Our target is a DUF2384 domain-containing protein from Gemmatimonadota, possibly just one domain of it: MSIKQRIANLRKTREPRPGALAKGDGTNASAPESAAVSFNVKDGTATFHFSSSTAPPADLEVSSEWLIFVSDYVRVRRAFPSDVQMAESLGLDRSRLIAWKKGSSTPRLEHVRYLADVATTVDALERVFHPAVIADWLTAPKFEFADQSPLEMLRGGHLAEVLQSVNAAEHGAYI

The starting design is a 76-residue minibinder: DLHDITMKVKVGPSPRELIFAYFLALFYANKLAGMSDDEAADKAREEARDYARSEGENFDRDLEDLAEAMKEIMSD

Backbone model:
């Protein structure tokens, strides 16, 4: 279920209290703690609490996989001029990539790991190269990869080899 | 008259996951308070950024990008 659909579902359960406006004898211009979200972290679980005067009580569970995917998506997207160029370079179907970003479908683990590996590589490249070079580096066939691009290597699960090549570029070492 | 809403997320040791989850919770809260998509995302970005900075973390650009992504998602 997408974030947009979740919000719509919460709003559909709203029921204005008919008497709430008629009972305005309790004056309070309460500073909105309205955006006040408190949280605690225990045993690897973050629990966020907030209130609504219109939505019923609810317990929401958000996929950490979706949050990690969006975070990695955002980081990779910076290296490319558009969603179209990103999808083409990654060798992914554009409509599926967008659906995963929106949370309207769940990517398979292999695509989650691929995007995470690309995000890791982008982070490493940002320490070595100007941002304008990163997409070209990721897409250029390399002799040390048997004429595969770093992105093709990453899709094949070869993160360690790609990071070794980035480290060689950073330190001027031959691998 | 206020109803409690709880959002739970599994997070790893990286502060990035926690800060992004906090952004999302703020975005939900802002939308339920009646804010537009733009206002909800921009306020959530600012509050998450300020919290991250108070913890010694700089996610300013990441949160800008995430806020823009939320606006795009909501506009579809």
């Amino acid at each position: 279920m997408s974030i947009k659909q979740r919000i719509a579902n919460l709003r559909k359960t709203r029921e204005p209290r008919p008497g709430a406006l008629a009972k305005g004898d309790g004056t309070n211009a309460s500073a909105p703690e309205s955006a006040a979200v408190s949280f605690n972290v225990k045993d690897g679980t973050a629990t966020f609490h907030f209130s609504s005067s219109t939505a019923p009580p609810a317990d929401l569970e958000v996929s950490s996989e979706w949050l990690i995917f969006v975070s990695d998506y955002v980081r990779v997207r910076r290296a490319f001029p558009s969603d179209v160029q990103m999808a083409e370079s990654l060798g992914l179907d554009r409509s599926r990539l967008i659906a995963w970003k929106k949370g309207s479908s769940t990517p398979r683990l292999e695509h989650v790991r691929y995007l995470a590996d690309v995000a890791t590589t982008v982070d490493a490249l940002e320490r070595v190269f100007h941002p304008a070079v990163i997409a070209d580096w990721l897409t250029a066939p390399k002799f040390e990869f048997a004429d595969q691009s770093p992105l093709e290597m990453l899709r094949g699960g070869h993160l360690a080899e790609v990071l070794q090549s980035v480290n060689a570029a950073e330190h001027g070492a031959y691998i | 008259d206020l109803h409690d809403i709880t959002m739970k997320v599994k997070v790893g040791p990286s502060p990035r996951e926690l800060i992004f989850a906090y952004f999302l919770a703020l975005f939900y809260a802002n939308k339920l308070a009646g804010m537009s998509d733009d206002e909800a995302a921009d306020k959530a970005r600012e509050e998450a950024r300020d919290y991250a900075r108070s913890e010694g973390e700089n996610f300013d650009r990441d949160l800008e990008d995430l806020a823009e992504a939320m606006k795009e998602i909501m506009s579809d």

The binder's strand pairs with two target strands, around F48 and L60. Its first helix lies against a hydrophobic surface that includes the target's F39, F48 and F50, while its third reaches the target's R78, K101 and K102. All structures and outcomes here are computed, not measured. Each step makes one substitution in the template, the best design so far.

What is the expected outcome of F to K at position 20, where the binder's first helix rests on target S71?

Prediction: Probably improved binding. K20 hydrogen-bonds to S71 and packs against target L67, and binder D65 gains a salt bridge to target R75. Lysine's greasy stem and polar tip may suit this mixed surface better than a ring. K20 joins the template.

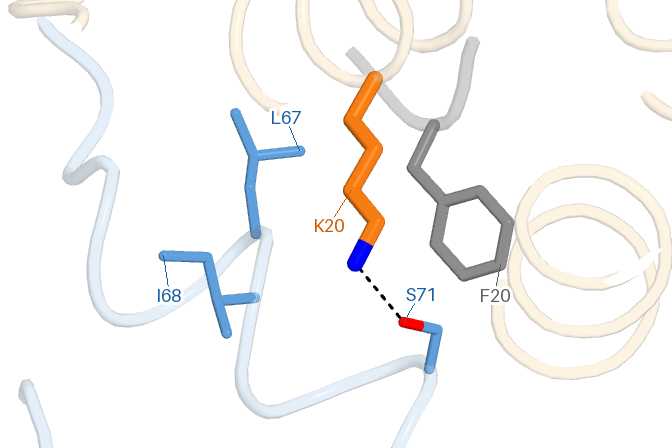
F to K at position 20 beside target L67, I68 and S71, with the old side chain gray, the new one orange and target residues blue. The close-ups each come from a single predicted structure, whose polar contacts are dashed; the discussion ignores those that don't recur across predictions.

What does L to Q at position 2, a loop residue lying against target S51 and S53, do to affinity?

Prediction: Nothing meaningful. Q2 only grazes target S51 and S52, so the leucine's packing seems to matter little. The template keeps L2.

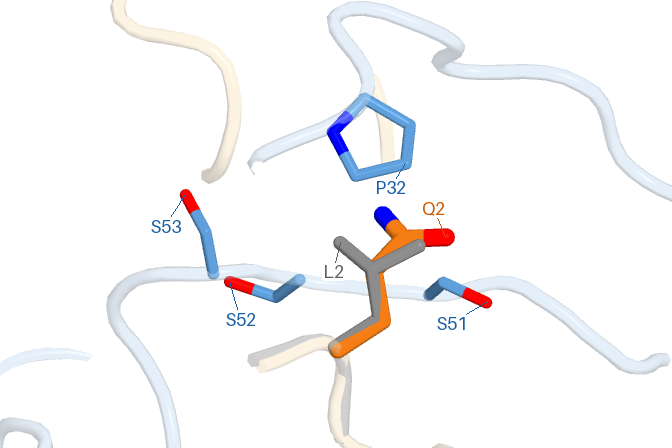
L to Q at position 2, near target S51, S52 and S53.

Does I to Y at position 5 help or hurt? This strand residue pairs with target F50 and packs against F50, A58 and L60.

Prediction: It hurts badly. Y5 holds no steady contact, and its neighbors lose their backbone bonds to target A58. The ring is probably too bulky for this space. I5 stays.

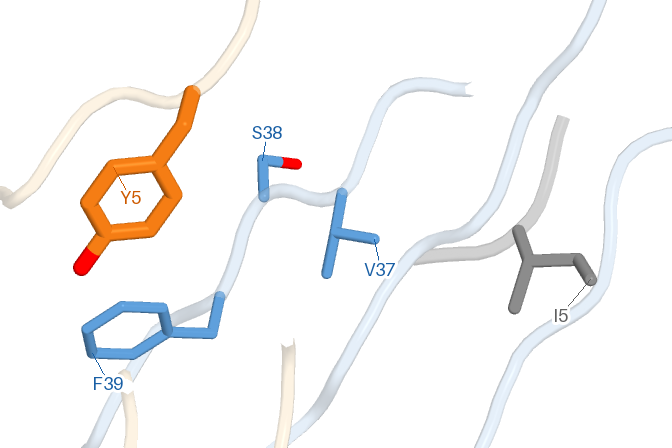
I to Y at position 5, with the binders overlaid and target V37, S38 and F39 drawn.

Does A to G at position 21, where the first helix meets target F48, leave affinity intact?

Prediction: Yes. G21 just brushes F48 and target L67, while binder A25 gains contact with target F50, perhaps compensating. The template is unchanged.

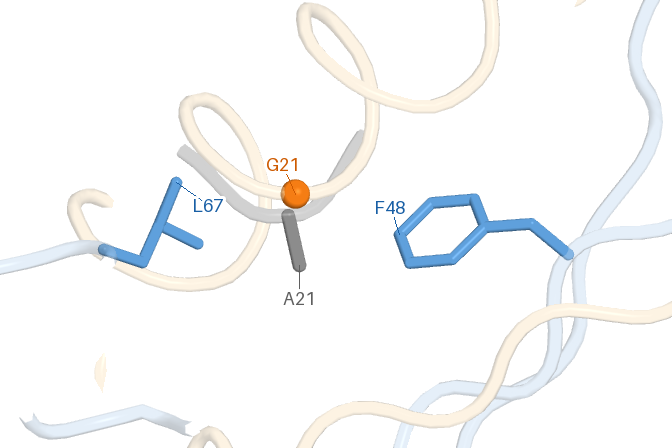
A to G at position 21, beside target F48 and L67.

Would I to N at position 5, the residue nestled among target F50, A58 and L60, make a stronger or weaker binder?

Prediction: Weaker. N5 finds no lasting contact, the binder shifts, and its H3 unpairs from target S52. A polar amide likely makes a poor substitute in this hydrophobic spot, and I5 remains.

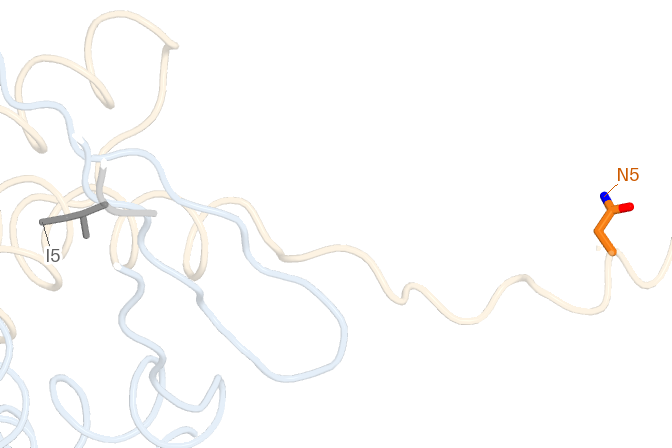
Close-up of I to N at position 5.

Does binding rise after E to L at position 68, a third-helix residue that touches target V74 and forms a salt bridge with R78?

Prediction: No, it stays flat. L68 keeps the V74 contact and gives up the bridge, which appears dispensable. The template retains E68.

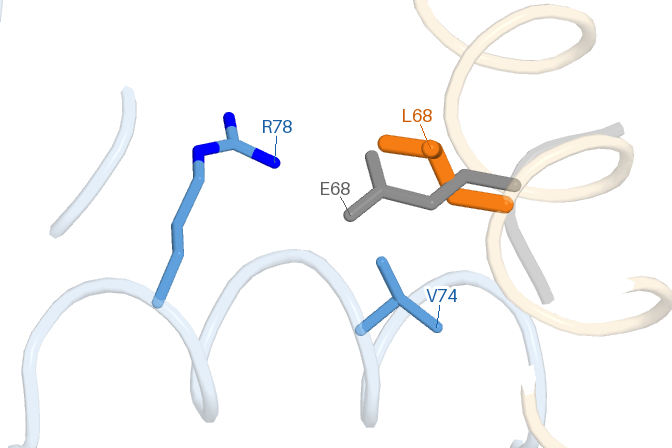
E to L at position 68, beside target V74 and R78.

What should we expect from I to Q at position 73, where the third helix leans on target K101 and K102?

Prediction: Probably diminished binding. Q73 hydrogen-bonds to the K101 backbone, but the packing goes, as do salt bridges from binder E68 and E72. One hydrogen bond seemingly cannot replace hydrophobic contact with the lysine stems. I73 stays.

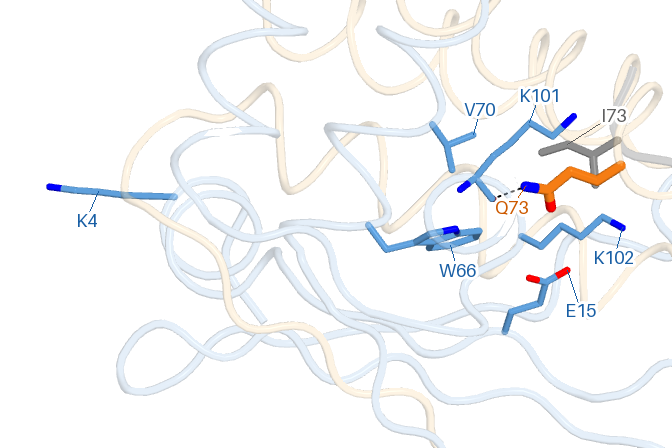
I to Q at position 73, near target W66, V70, K101 and K102.

How does G to E at position 34, a loop residue with no steady target contact, affect affinity?

Prediction: It holds steady. E34 barely reaches target R11 and forms no salt bridge, which may be why the charge adds nothing. It is not carried forward.

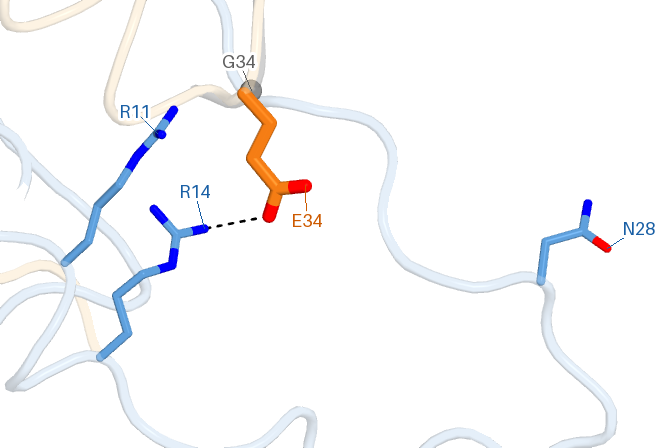
G to E at position 34, near target R11, R14 and N28.

Does V to T at position 9 help or hurt? This strand residue pairs with target A46 and packs against S64.

Prediction: It hurts. T9 has no stable contact, and the binder moves, losing contacts at its L2 and H3 too. Threonine has nearly valine's shape, so the likely trouble is a hydroxyl where a methyl sat. V9 stays.

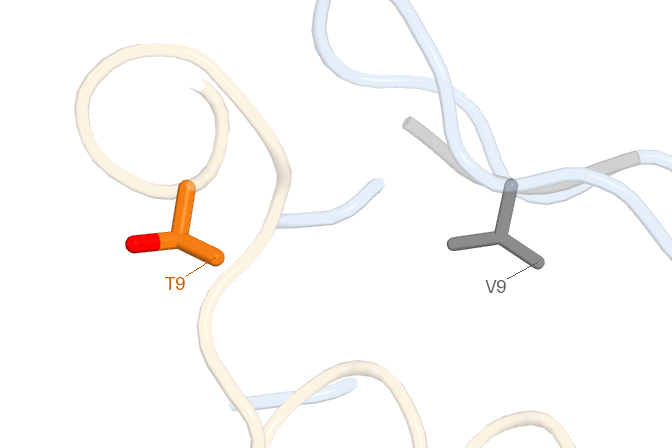
Close-up of V to T at position 9.

Does E to V at position 17, a first-helix residue that only skims target I68 in the template, leave affinity as it was?

Prediction: No, affinity increases. V17 packs against I68, and binder G12 gains a backbone bond to target G44. A small hydrophobic side chain plausibly suits isoleucine better than a carboxylate does. V17 enters the template.

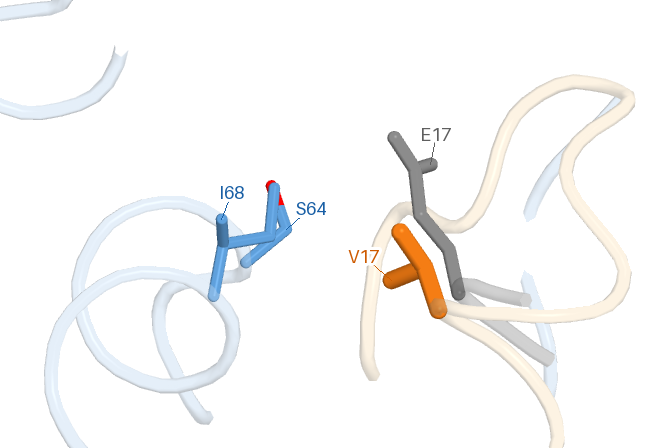
E to V at position 17, beside target S64 and I68.

With V17 in place, would A to G at position 21, still resting on target F48, give a stronger or weaker binder?

Prediction: Neither. G21 again makes only glancing contact, while binder V9 and A25 pick up target F48 and F50, respectively. The alanine's methyl looks optional in both settings, though the template keeps it.

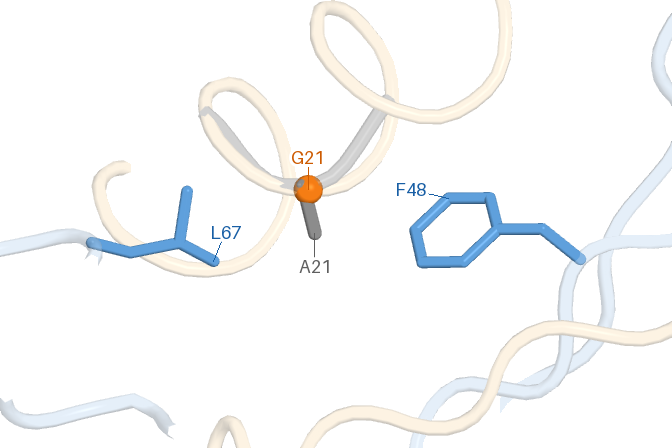
A to G at position 21, with target F48 and L67.

Does binding rise after Y to I at position 28, where the first helix presses on target I7, F50 and L60?

Prediction: Yes, it rises. I28 keeps I7 and F50, while binder L32 gains contact with target S52 and a backbone hydrogen bond to T54. The smaller side chain may let this end of the helix settle more comfortably. I28 joins the template.

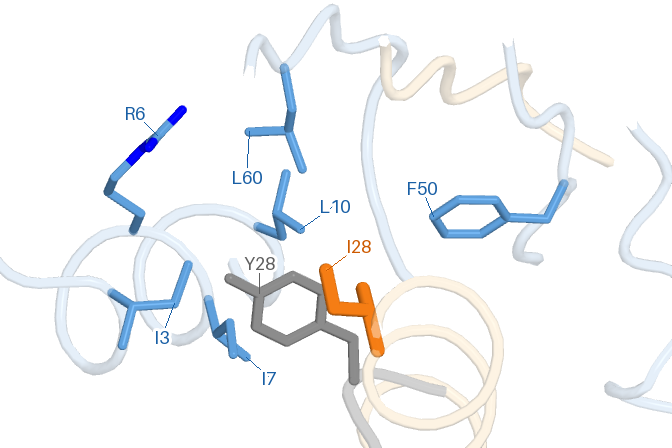
Y to I at position 28, among target I7, L10, F50 and L60.

What is the likely outcome of L to F at position 18, a first-helix residue lying on target F39 and V41?

Prediction: Probably unchanged binding. F18 also reaches target A46 and F48, but binder L32 loses its hold on target S52 and T54, so the effects may cancel. L18 stays.

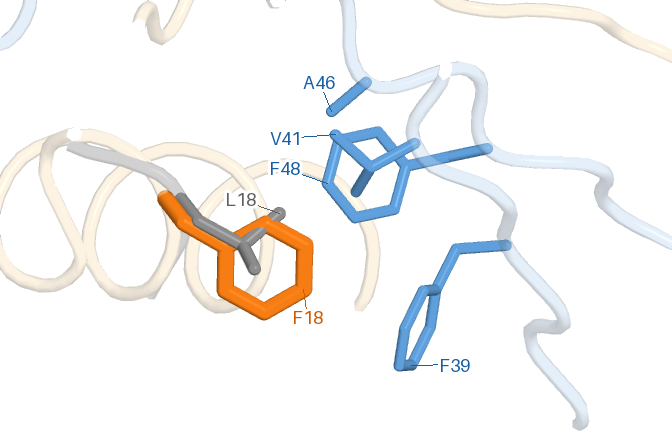
L to F at position 18, among target F39, V41, A46 and F48.

What does T to F at position 6 do to affinity? This strand residue pairs with target A58 and L60, touches H49 and hydrogen-bonds to D59.

Prediction: It lowers it. F6 keeps no steady contact, and the binder shifts. The ring cannot supply threonine's hydrogen bond and may crowd the paired strands. T6 remains.

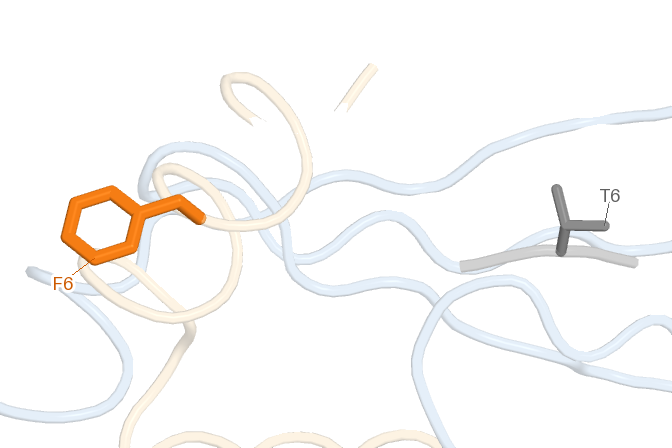
Close-up of T to F at position 6.

Does D to Y at position 4 help or hurt? The aspartate sits on the strand, hydrogen-bonded to target S51 and paired with A58.

Prediction: Neither. Y4 preserves the backbone pairing and trades the S51 bond for packing on target H49. There seems to be room for a ring here, but the template keeps D4.

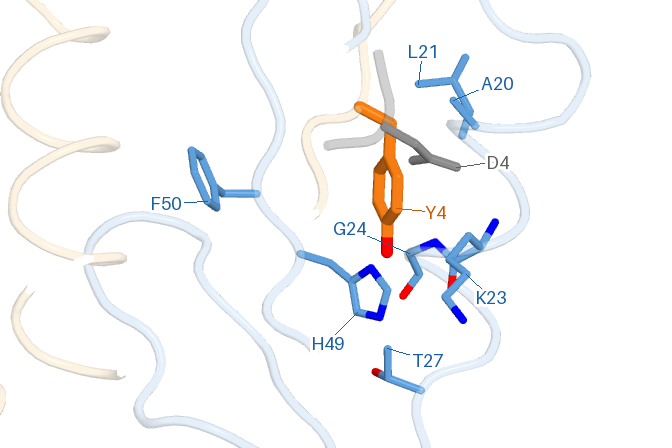
D to Y at position 4, near target H49 and F50.

Does S to N at position 75, which scarcely reaches target K4 from the third helix, leave affinity intact?

Prediction: Yes. N75 is just as marginal a contact, so the swap probably has little to act on. S75 stays.

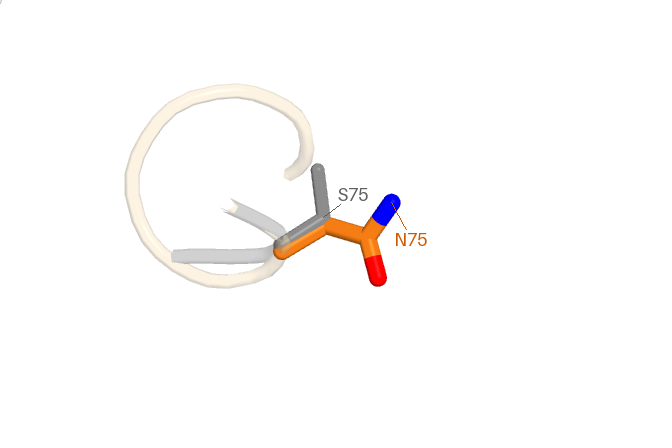
Close-up of S to N at position 75.

Would I to A at position 5, now packed against target F50 and A58, make a stronger or weaker binder?

Prediction: Weaker. A5 loses steady contact and the binder slips. Together with tyrosine and asparagine, this suggests that the position needs the right size as well as hydrophobicity. I5 is kept.

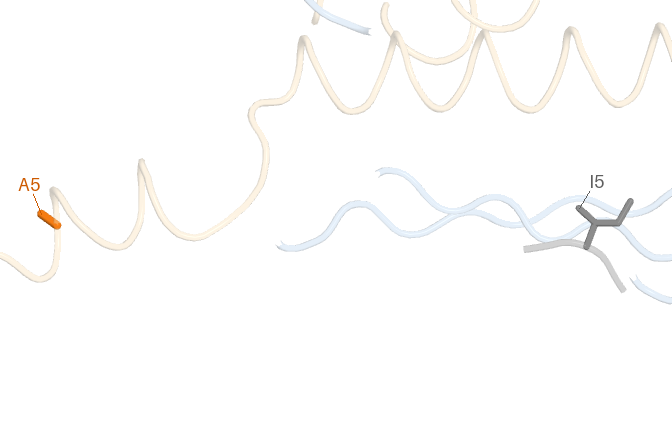
Close-up of I to A at position 5.

Does binding rise after D to E at position 76, the binder's tail, which hydrogen-bonds to target K4 and forms a salt bridge with K102?

Prediction: No, it stays flat. E76 only grazes both lysines, suggesting that these terminal contacts contribute little. The template keeps D76.

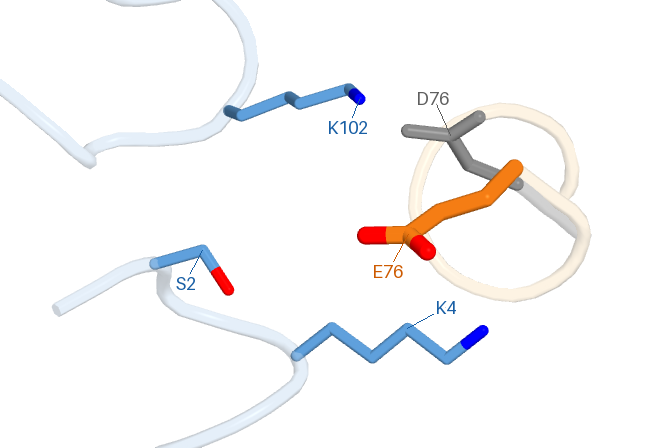
D to E at position 76, near target S2, K4 and K102.

The best design carries F to K at position 20, E to V at position 17 and Y to I at position 28. It is predicted to bind far better than the start, with a confidently modelled interface: DLHDITMKVKVGPSPRVLIKAYFLALFIANKLAGMSDDEAADKAREEARDYARSEGENFDRDLEDLAEAMKEIMSD

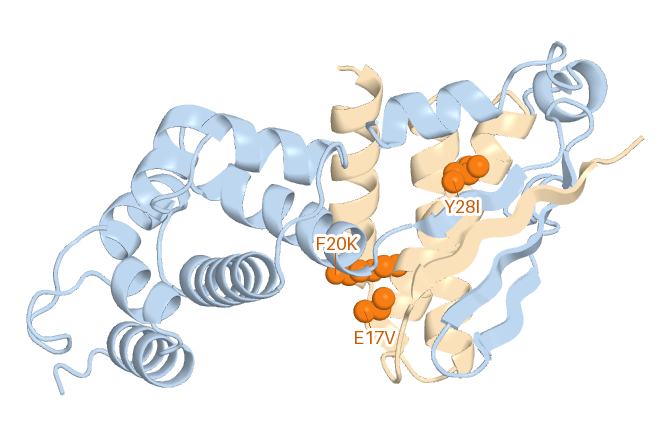
The final complex, with the target pale blue, the binder pale orange and the substituted side chains as orange spheres.

So what does this target want? The predictions favor, above all, a binder strand paired with the target's A46 to S52 and A58 to V62. Keep isoleucine at 5, threonine at 6 and valine at 9. Avoid bulky, polar or tiny replacements at 5, a ring at 6 and a hydroxyl at 9.

On the binder's helices, they favor a small hydrophobic residue at 17 against target I68, lysine at 20 across L67 and S71, isoleucine rather than tyrosine at 28 against I7 and F50, and hydrophobic packing at 73 against K101. Binder positions 2, 4, 18, 21, 34, 68, 75 and 76 tolerate the substitutions tried without a predicted gain.